Learning what a minibinder needs on BTB and MATH domain-containing protein 38

The target is BTB and MATH domain-containing protein 38 from Rhabditida, an order of nematode worms, and the stretch used here may be only one domain of it. BTB domains are well known as places where proteins meet other proteins. Every structure and every outcome below is computed, not measured, so whether any of these designs really binds is unknown.

The target sequence is: MRRKTSCSSYDFTDPCSDTADCALVVEGVKLYVSRAYLALYSPVFYAIFFAKFSGCRGKREVQLDGVILEELIELLDVIYPSHKPVTGENVEFLLKLGDRFEIQFVIDECEHFLIESDEVAIVTKLYWADQYRLVKLQDACLRQLKSINEIKRMRYTDEFREMSDASKSALLEKIFKLL

The site lies mostly on helices near the end of that chain. Its greasy part includes Ile148, Ile151, Phe160, Leu171, Leu172, Ile175 and Phe176. Around it sit positive charges on Lys152, Arg155 and Lys168, and negative ones on Asp165 and Glu173. The binder is a 73-residue minibinder of three helices. Helix 1 makes most of the contacts, helix 3 adds some around the target's Phe176, and helix 2 stays away from the target.

The working design begins as: DDDDDIDDAEELLEFLIELARAAIREYIKNNGPSDAFTDEVNDILEELAEAAKDKNIEDILDLLRRLKRFLRQ

In silico complex, binder last:
């Protein structure tokens, strides 16, 4: 197996970065980023940096509240040219942050990882597909289910209890097809 | 074997009824209730509850097929 090597990781804490024009302030730490680059990926960052009525327009520092520093660094590593891969360890918070900042690239990468990976339980995949409206993932999970017993075993999980009625209805339809 | 068959069947029936209730709630959310829909659904739910108490698997399956047809209209 070849060891994958991407571009060097970016040091977002380096204030001397030539490619940075703004600091995101998270937990009191400055992360130096390109506003234009983030805005290309994120309508939310576009609005923060460039919308006519944004309170942050033209500012070199932007405070972000309710974001965990290490998770934001990982998000940045995924979207920056290093293209850090989605893994079983980061997919959950990447979905959350991708949804919050409306970064479709990250959502798509998470969905692709979840479709291909066996390391996440299928009921967890169905729950995240429900929560984040991942249609391709839901379809892949429903196709992967081959027996009613697999679906029945989901009943006592937290994921099943938290699923929407729409997703539970889809499971019923799958059960009818397996009869 | 007999006790296992009964427990498995009862557990499956309870699960199917739980899923049926979710499907009914989803239909109402998307389409709104009507008097005809409300009457039909209430009839199906009451018969499902009775069939579950009687452990009548055949009746439950028939009721679920009836529900499936009704929801697909």
């Amino acid at each position: 197996m070849r060891r994958k090597t991407s571009c060097s990781s970016y040091d977002f804490t380096d204030p001397c970065s030539d490619t940075a024009d703004c600091a995101l302030v998270v937990e009191g730490v400055k992360l130096y980023v390109s506003r234009a680059y983030l805005a290309l990926y994120s309508p939310v960052f576009y609005a923060i940096f460039f919308a006519k009525f944004s309170g942050c327009r033209g500012k070199r520092e932007v405070q972000l509240d309710g974001v965990i520093l290490e998770e934001l660094i990982e998000l940045l590593d995924v979207i920056y040219p290093s293209h850090k891969p989605v893994t079983g360890e980061n997919v959950e918070f990447l979905l959350k942050l991708g949804d919050r900042f409306e970064i479709q690239f990250v959502i798509d990468e998470c969905e692709h990882f979840l479709i291909e990976s066996d390391e996440v339980a299928i009921v967890t995949k169905l729950y995240w597909a429900d929560q984040y409206r991942l249609v391709k993932l839901q379809d892949a999970c429903l196709r992967q289910l081959k027996s009613i017993n697999e679906i029945k075993r989901m009943r006592y999980t937290d994921e099943f209890r938290e699923m929407s009625d729409a997703s539970k209805s889809a499971l019923l339809e799958k059960i009818f097809k397996l009869l | 074997d007999d006790d296992d068959d009964i427990d498995d069947a009862e557990e499956l029936l309870e699960f199917l009824i739980e899923l049926a209730r979710a499907a009914i709630r989803e239909y109402i959310k998307n389409n709104g209730p009507s008097d005809a829909f409300t009457d039909e659904v209430n009839d199906i739910l009451e018969e499902l509850a009775e069939a579950a108490k009687d452990k009548n698997i055949e009746d439950i399956l028939d009721l679920l097929r009836r529900l499936k047809r009704f929801l697909r209209q």

What would you expect if D5E/K68N were applied to the binder and then tested against the target? Expect stronger binding, by prediction, so both edits are carried forward. Binder residue 5 touches nothing on the target before or after. Residue 68, on helix 3, rests against the target's Phe176 both as Lys and as Asn. Perhaps a shorter, uncharged side chain suits that greasy neighbour better, but the two edits are not separated. Nearby, the binder's Arg65 now also reaches Phe176.

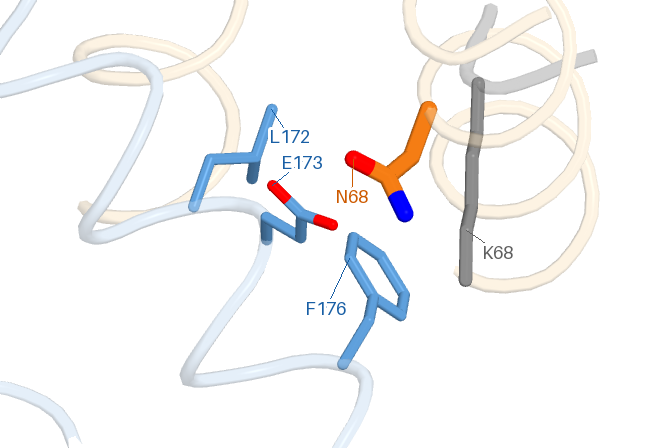
K68N on the binder, with the old side chain in gray, the new one in orange and the target's Leu172, Glu173 and Phe176 in blue. These views use one predicted model apiece and draw its polar contacts as dashes; the text goes by what most predictions agree on, which may be fewer bonds.

Is L12W/E26I favourable or unfavourable for binding? Unfavourable, the prediction says, and the working design stays as it is. On helix 1, Leu12 touches the target's Lys152; Trp12 touches Ile148 and Ile175 as well. Residue 26 keeps its contacts with Asp165 and Ala166, but Ile replaces a charged side chain with a greasy one beside a charged residue, which may cost something. The added Trp contacts evidently don't make up the loss.

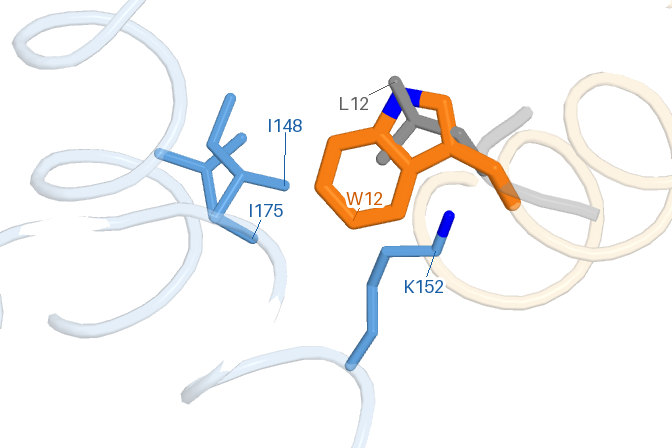
L12W on the binder, near the target's Ile148, Lys152 and Ile175.

If A23L/L61N were made, would you call the result a stronger or a weaker binder? Weaker, as modelled, so neither edit is kept. Leu23 gains a contact with the target's Leu172 while keeping the one to Ser169. On helix 3, however, Leu61 gives up its greasy contact with Phe176 when it becomes the polar Asn. The binder's Arg72 also loses its packing against Glu173. Losing grease at residue 61 is a plausible cause, though the larger side chain at 23 could share the blame.

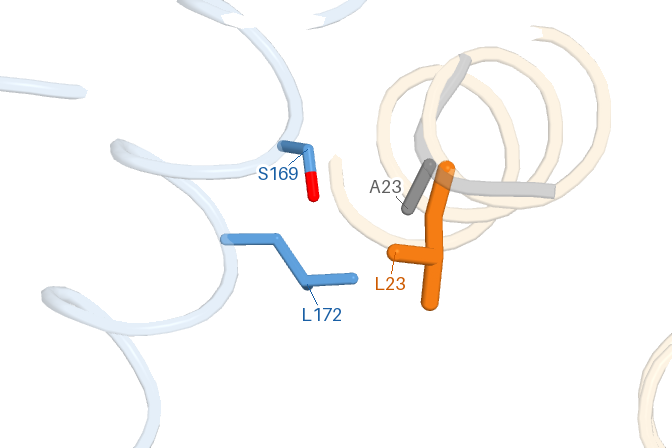
A23L on the binder, near the target's Ser169 and Leu172.

What would you expect from D7E/L19F? Expect roughly unchanged predicted binding; the working design remains in place. Residue 7 touches nothing either way. Leu19 sits mid-helix against the target's Phe160, Lys168, Leu171 and Leu172, and Phe19 adds Ile151, Arg155 and Ile175. One greasy side chain replaces another, so the chemistry is kept. Contacts lost by the binder's Leu12 and Phe15 may offset the gain.

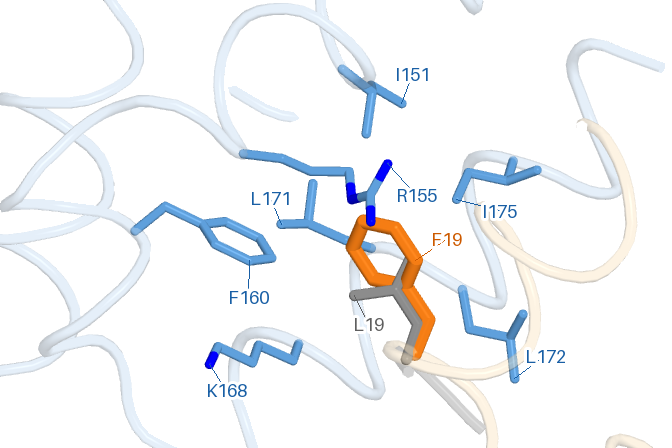
L19F on the binder, near the target's Ile151, Arg155, Phe160, Lys168, Leu171, Leu172 and Ile175.

Would you call F15W/L16Y favourable or unfavourable? Unfavourable, in the computed ranking, and the working design is unchanged. Trp15 touches the same target residues as Phe15 did: Ile151, Lys152, Arg155, Phe160 and Ile175. Tyr16 keeps Ile175 but loses Phe176, and the whole binder shifts on the target. Larger side chains at two neighbouring positions may be hard to fit, though the design can't say which one matters more.

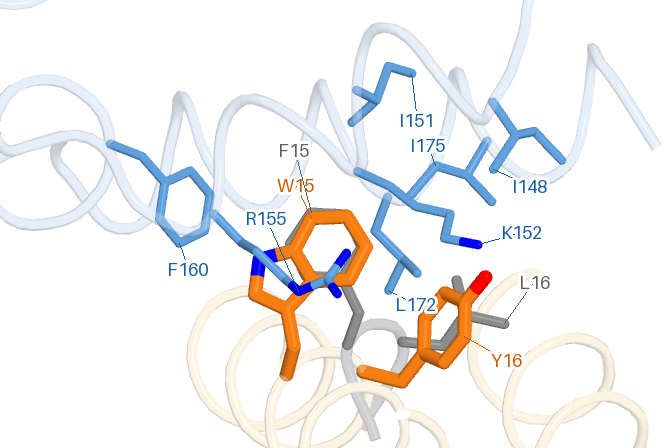
F15W and L16Y on the binder, near the target's Ile148, Ile151, Lys152, Arg155, Phe160, Leu172 and Ile175.

If D3I/E5L were made, would the result be a stronger or a weaker binder? Neither; it is predicted to be comparable to before, and the edits are not adopted. Both residues lie at the start of helix 1, and neither touches the target before or after. Swapping acids for greasy side chains there gives the target nothing new to hold.

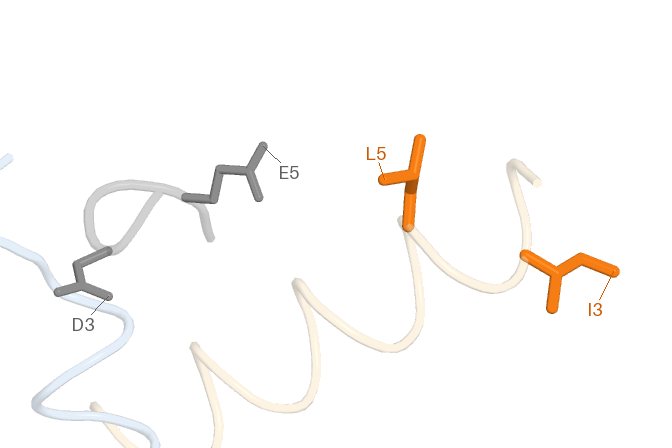
D3I and E5L, with the old binder laid onto the new pose and no target residue close enough to be drawn.

What would you expect if D4S/A22E were applied? Expect much weaker binding, according to the prediction; the working design stays. Residue 4 makes no contact in either form. Ala22 is small and rests against the target's Asp165 and Lys168. Glu22 still touches both, but it brings a negative charge close to the negative Asp165, and repulsion is the likely problem. The binder's Arg25 also loses its packing against Asp165.

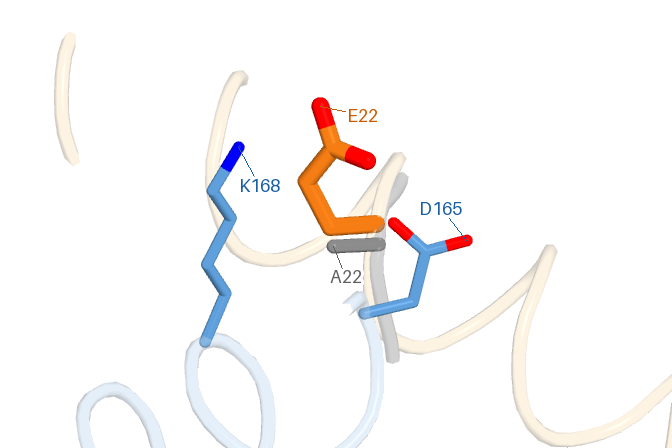
A22E on the binder, near the target's Asp165 and Lys168.

Is L19W/R25K favourable or unfavourable? Strongly unfavourable, by prediction, and neither edit is kept. In the working design, Leu19 sits among Phe160, Lys168, Leu171 and Leu172, while Arg25 pairs its charge with the target's Asp165. With both edits, the model no longer places the binder reliably, so the new contacts can't be read. Trp is bulkier than the Phe tolerated at residue 19, and that may be too much, but the R25K edit is not ruled out.

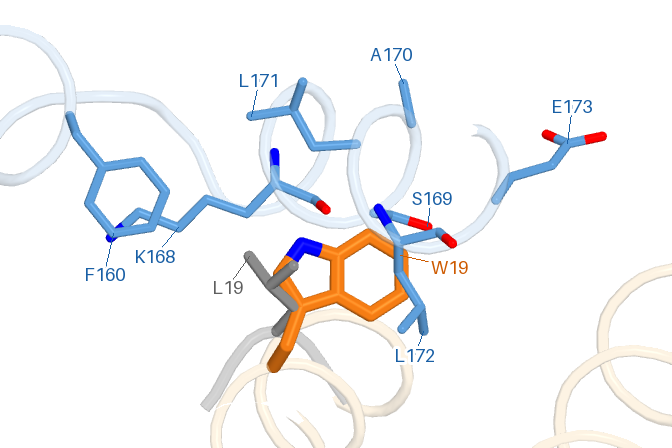
L19W laid onto the earlier design's pose, near the target's Phe160, Lys168, Ser169, Ala170, Leu171, Leu172 and Glu173.

Does F15D/L61W make a stronger or a weaker binder? A much weaker one, as computed, so the working design holds. Phe15 covers Ile151, Lys152, Arg155, Phe160 and Ile175. Asp15 touches only Arg155, with which it forms a salt bridge. Trp61 keeps the contact with the target's Phe176 and adds Leu179. The likely reason for the drop is that a small charged side chain can't replace an aromatic one on a greasy surface, even with a new charge pair.

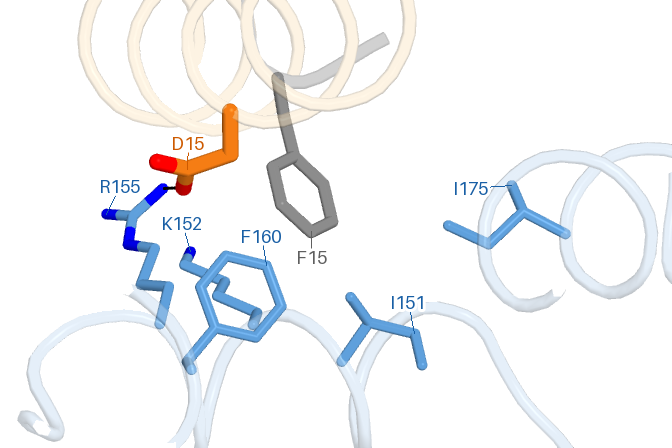
F15D on the binder, near the target's Ile151, Lys152, Arg155, Phe160 and Ile175.

What would you expect of E26Q/R72Q? Expect roughly unchanged binding, the model suggests; the edits are not carried forward. Gln26 still touches the target's Asp165 and Ala166, and its side chain gains a hydrogen bond to the backbone of Ala166. Arg72, on helix 3, has a salt bridge with Glu173 and hydrogen bonds to Ser169, while Gln72 makes only slight contact with either. The gain at one end may balance the loss at the other, but the pair can't prove it.

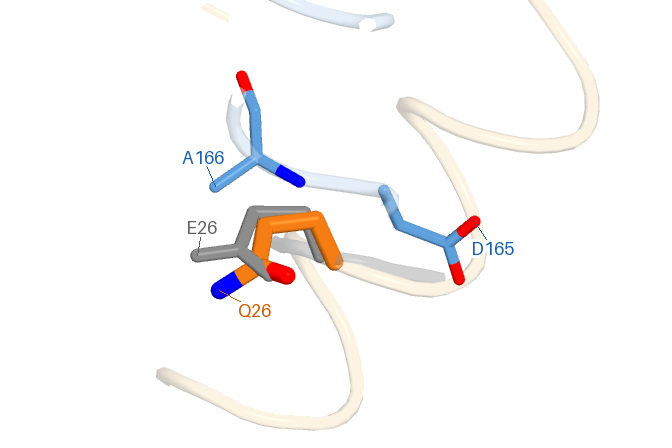
E26Q on the binder, near the target's Asp165 and Ala166.

Is L64V/R72K favourable or unfavourable? Unfavourable, on the prediction, and the working design is retained. On helix 3, Leu64 rests on the target's Phe176; the smaller Val64 touches Leu172 instead. Lys72 keeps a positive charge but loses the salt bridge and hydrogen bonds of Arg72, leaving a faint touch on Glu173. Since the previous design also gives up most of the Arg72 contacts without a clear penalty, the trimmed greasy side chain at 64 is a reasonable suspect, not a proven one.

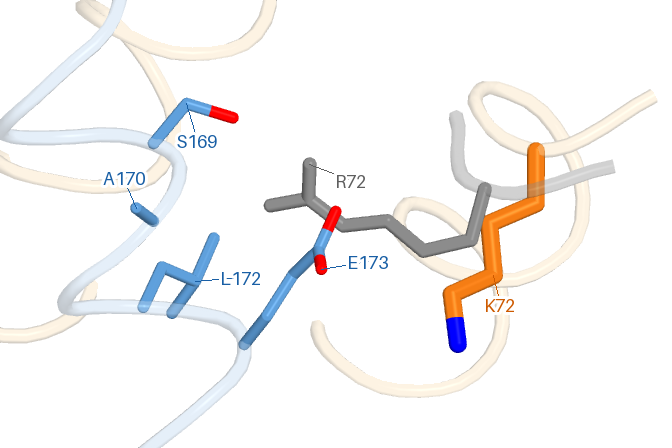
R72K on the binder, near the target's Ser169, Ala170, Leu172 and Glu173.

If D4H/E18S were made, would you expect a stronger or a weaker binder? Neither; the predicted binding is about the same, and the working design stays. Residue 4 remains clear of the target. Glu18 has a salt bridge with the target's Arg155 and also touches Phe160, while Ser18 reaches neither. It is a useful surprise: a charge pair that looks valuable on paper can apparently go at little cost, perhaps because it is exposed to water.

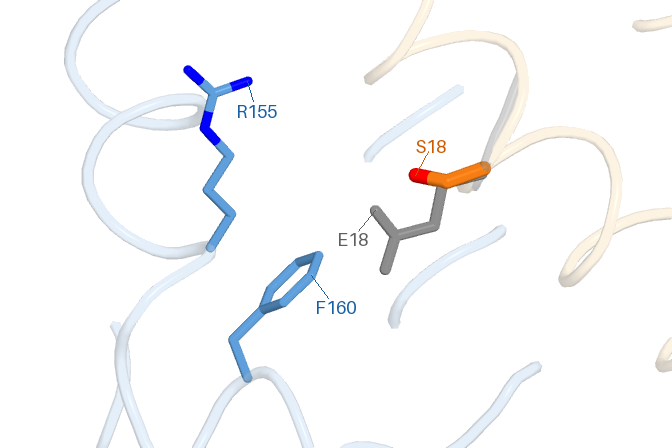
E18S on the binder, near the target's Arg155 and Phe160.

What would you expect from K29R/L48I? Expect stronger binding, by prediction, and these edits join the working design. Neither residue touches the target, before or after: 29 is towards the end of helix 1, and 48 is on helix 2. The contacts therefore don't explain the gain. Both swaps are mild, one positive side chain for another and one greasy side chain for another.

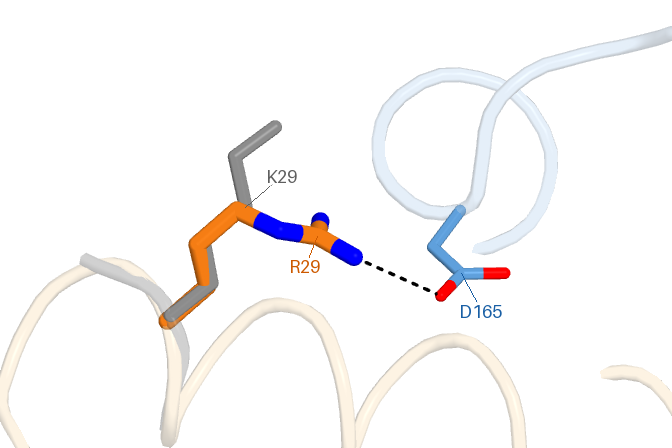
K29R on the binder, near the target's Asp165.

Would D2A/E14D be favourable or unfavourable? Neither; it looks neutral in the prediction, and the working design is not altered. Residue 2 touches nothing. Glu14 only grazes the target's Arg155, and Asp14, one step shorter with the same charge, does likewise. With so little contact at stake, little change is unsurprising.

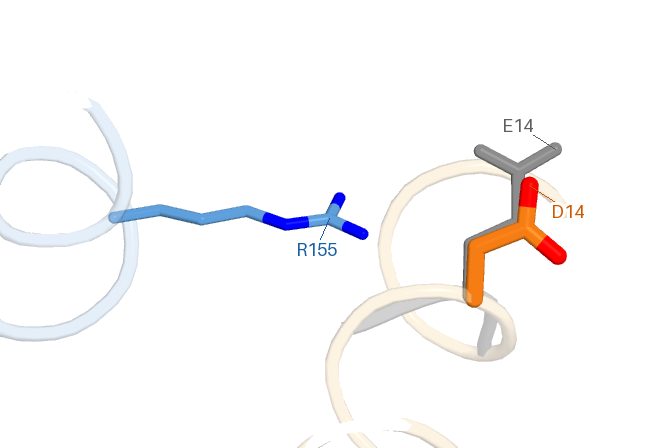
E14D on the binder, near the target's Arg155.

Is the binder stronger or weaker with D1N/D59R? Comparable to before, as modelled, so the edits are left out. Residue 1 is in the loose start of the chain and residue 59 is on helix 3, both out of the target's reach. Even turning a negative charge into a positive one at 59 makes no clear difference.

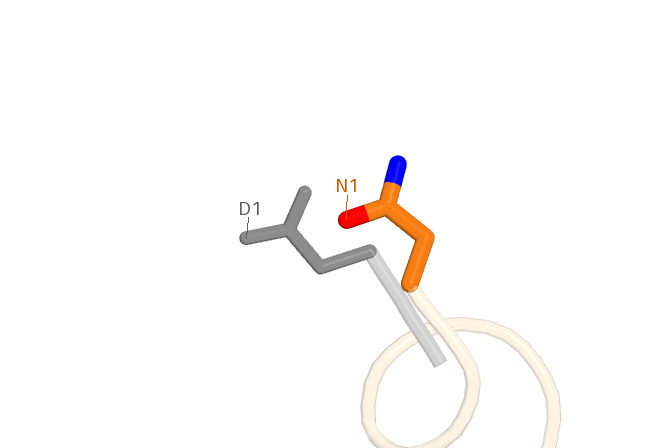
D1N on the binder, with no target residue close enough to be drawn.

What would you expect if L19I/A23G were tested? Expect much weaker binding, the prediction indicates; the working design stands. Ile19 keeps the target's Phe160 and Leu172 but loses Lys168 and Leu171. Gly23 has no side chain to speak of and hardly meets Ser169, where Ala23 rests firmly. Less greasy cover in the middle of helix 1 is the likely reason, with the share of each edit unknown.

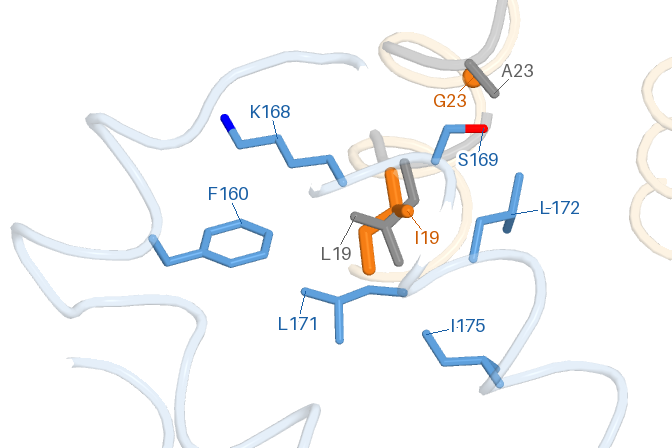
L19I and A23G on the binder, near the target's Phe160, Lys168, Ser169, Leu171, Leu172 and Ile175.

Is E26N/A52G favourable or unfavourable? Neither, by prediction: binding looks about the same, and the working design is kept. Asn26 touches the target's Asp165 and Ala166 just as Glu26 does, and residue 52, on helix 2, makes no contact in either form. Like Gln before it, Asn is polar, which seems to be enough here.

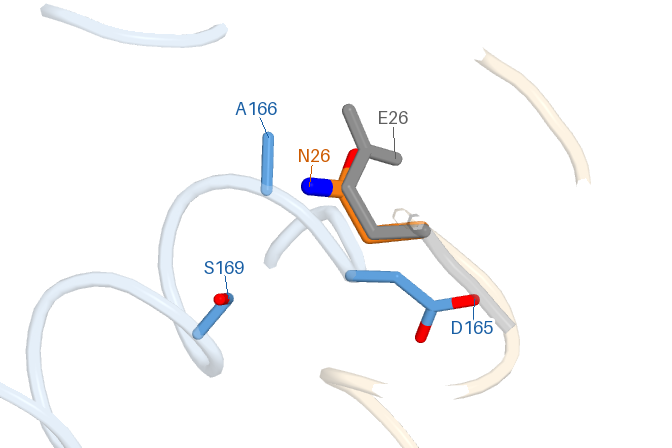
E26N on the binder, near the target's Asp165, Ala166 and Ser169.

Would F15E/R65W give a stronger or a weaker binder? A much weaker one, in the computed ranking, and the working design is unchanged. Glu15 keeps contact with the target's Ile151 and Arg155 but loses Lys152, Phe160 and Ile175. Trp65 still rests on Phe176, as Arg65 does. As with Asp at residue 15, a charged side chain is probably a poor stand-in for Phe among greasy neighbours.

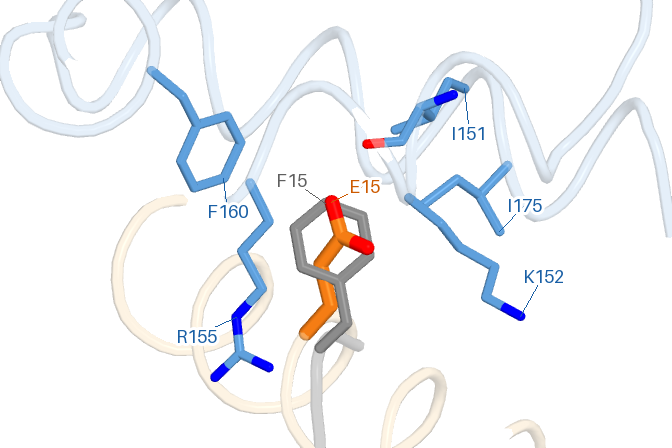
F15E on the binder, near the target's Ile151, Lys152, Arg155, Phe160 and Ile175.

The best design overall is therefore the starting one with D5E/K68N and K29R/L48I added. It is predicted to bind better than the start, and its modelled interface is confident.

Its sequence is: DDDDEIDDAEELLEFLIELARAAIREYIRNNGPSDAFTDEVNDILEEIAEAAKDKNIEDILDLLRRLNRFLRQ

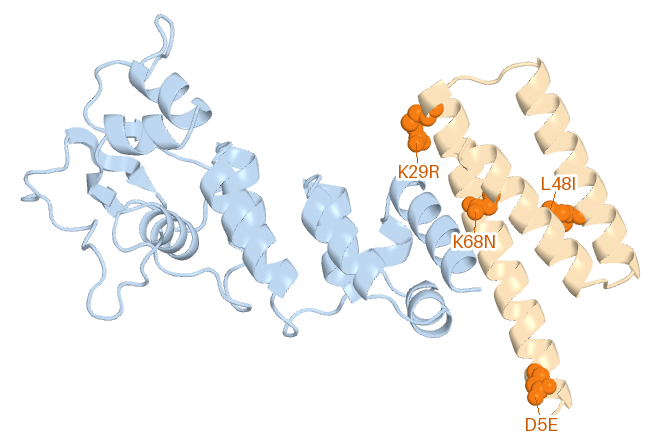
The whole final complex, with the target in pale blue, the binder in pale orange and the side chains that differ from the start as orange spheres.

So what does this target seem to want? The predictions favour a greasy stripe along the binder's helix 1. Phe15 is its anchor: Asp and Glu there both come with large predicted losses, and Trp, paired with L16Y, also does worse. At residue 19 the predictions favour Leu or Phe, while the designs with Trp or Ile fall far behind, each alongside a second edit. Residues 22 and 23 appear to want small side chains. Ala suits both, and an acid at 22, facing the target's Asp165, is best avoided.

On helix 3, the target's Phe176 favours greasy company. Leu61 and Leu64 are worth keeping, though the designs that trim them carry other edits too. Asn68 belongs to an improved pair, so its own share is unsettled.

The charged rim looks more forgiving. Residue 26 accepts Glu, Gln or Asn, while the design with Ile there does worse. Glu18 can become Ser, and Arg72 can become Gln, with little predicted change, each in a paired design. Arg25 pairs well with the target's Asp165, but its only replacement is tested beside L19W, so its worth remains open.

Extra contacts alone are a poor guide: L12W and A23L both add some, in designs that are predicted to bind less well. And K29R/L48I is a reminder that edits away from the interface can matter for reasons the contacts don't show.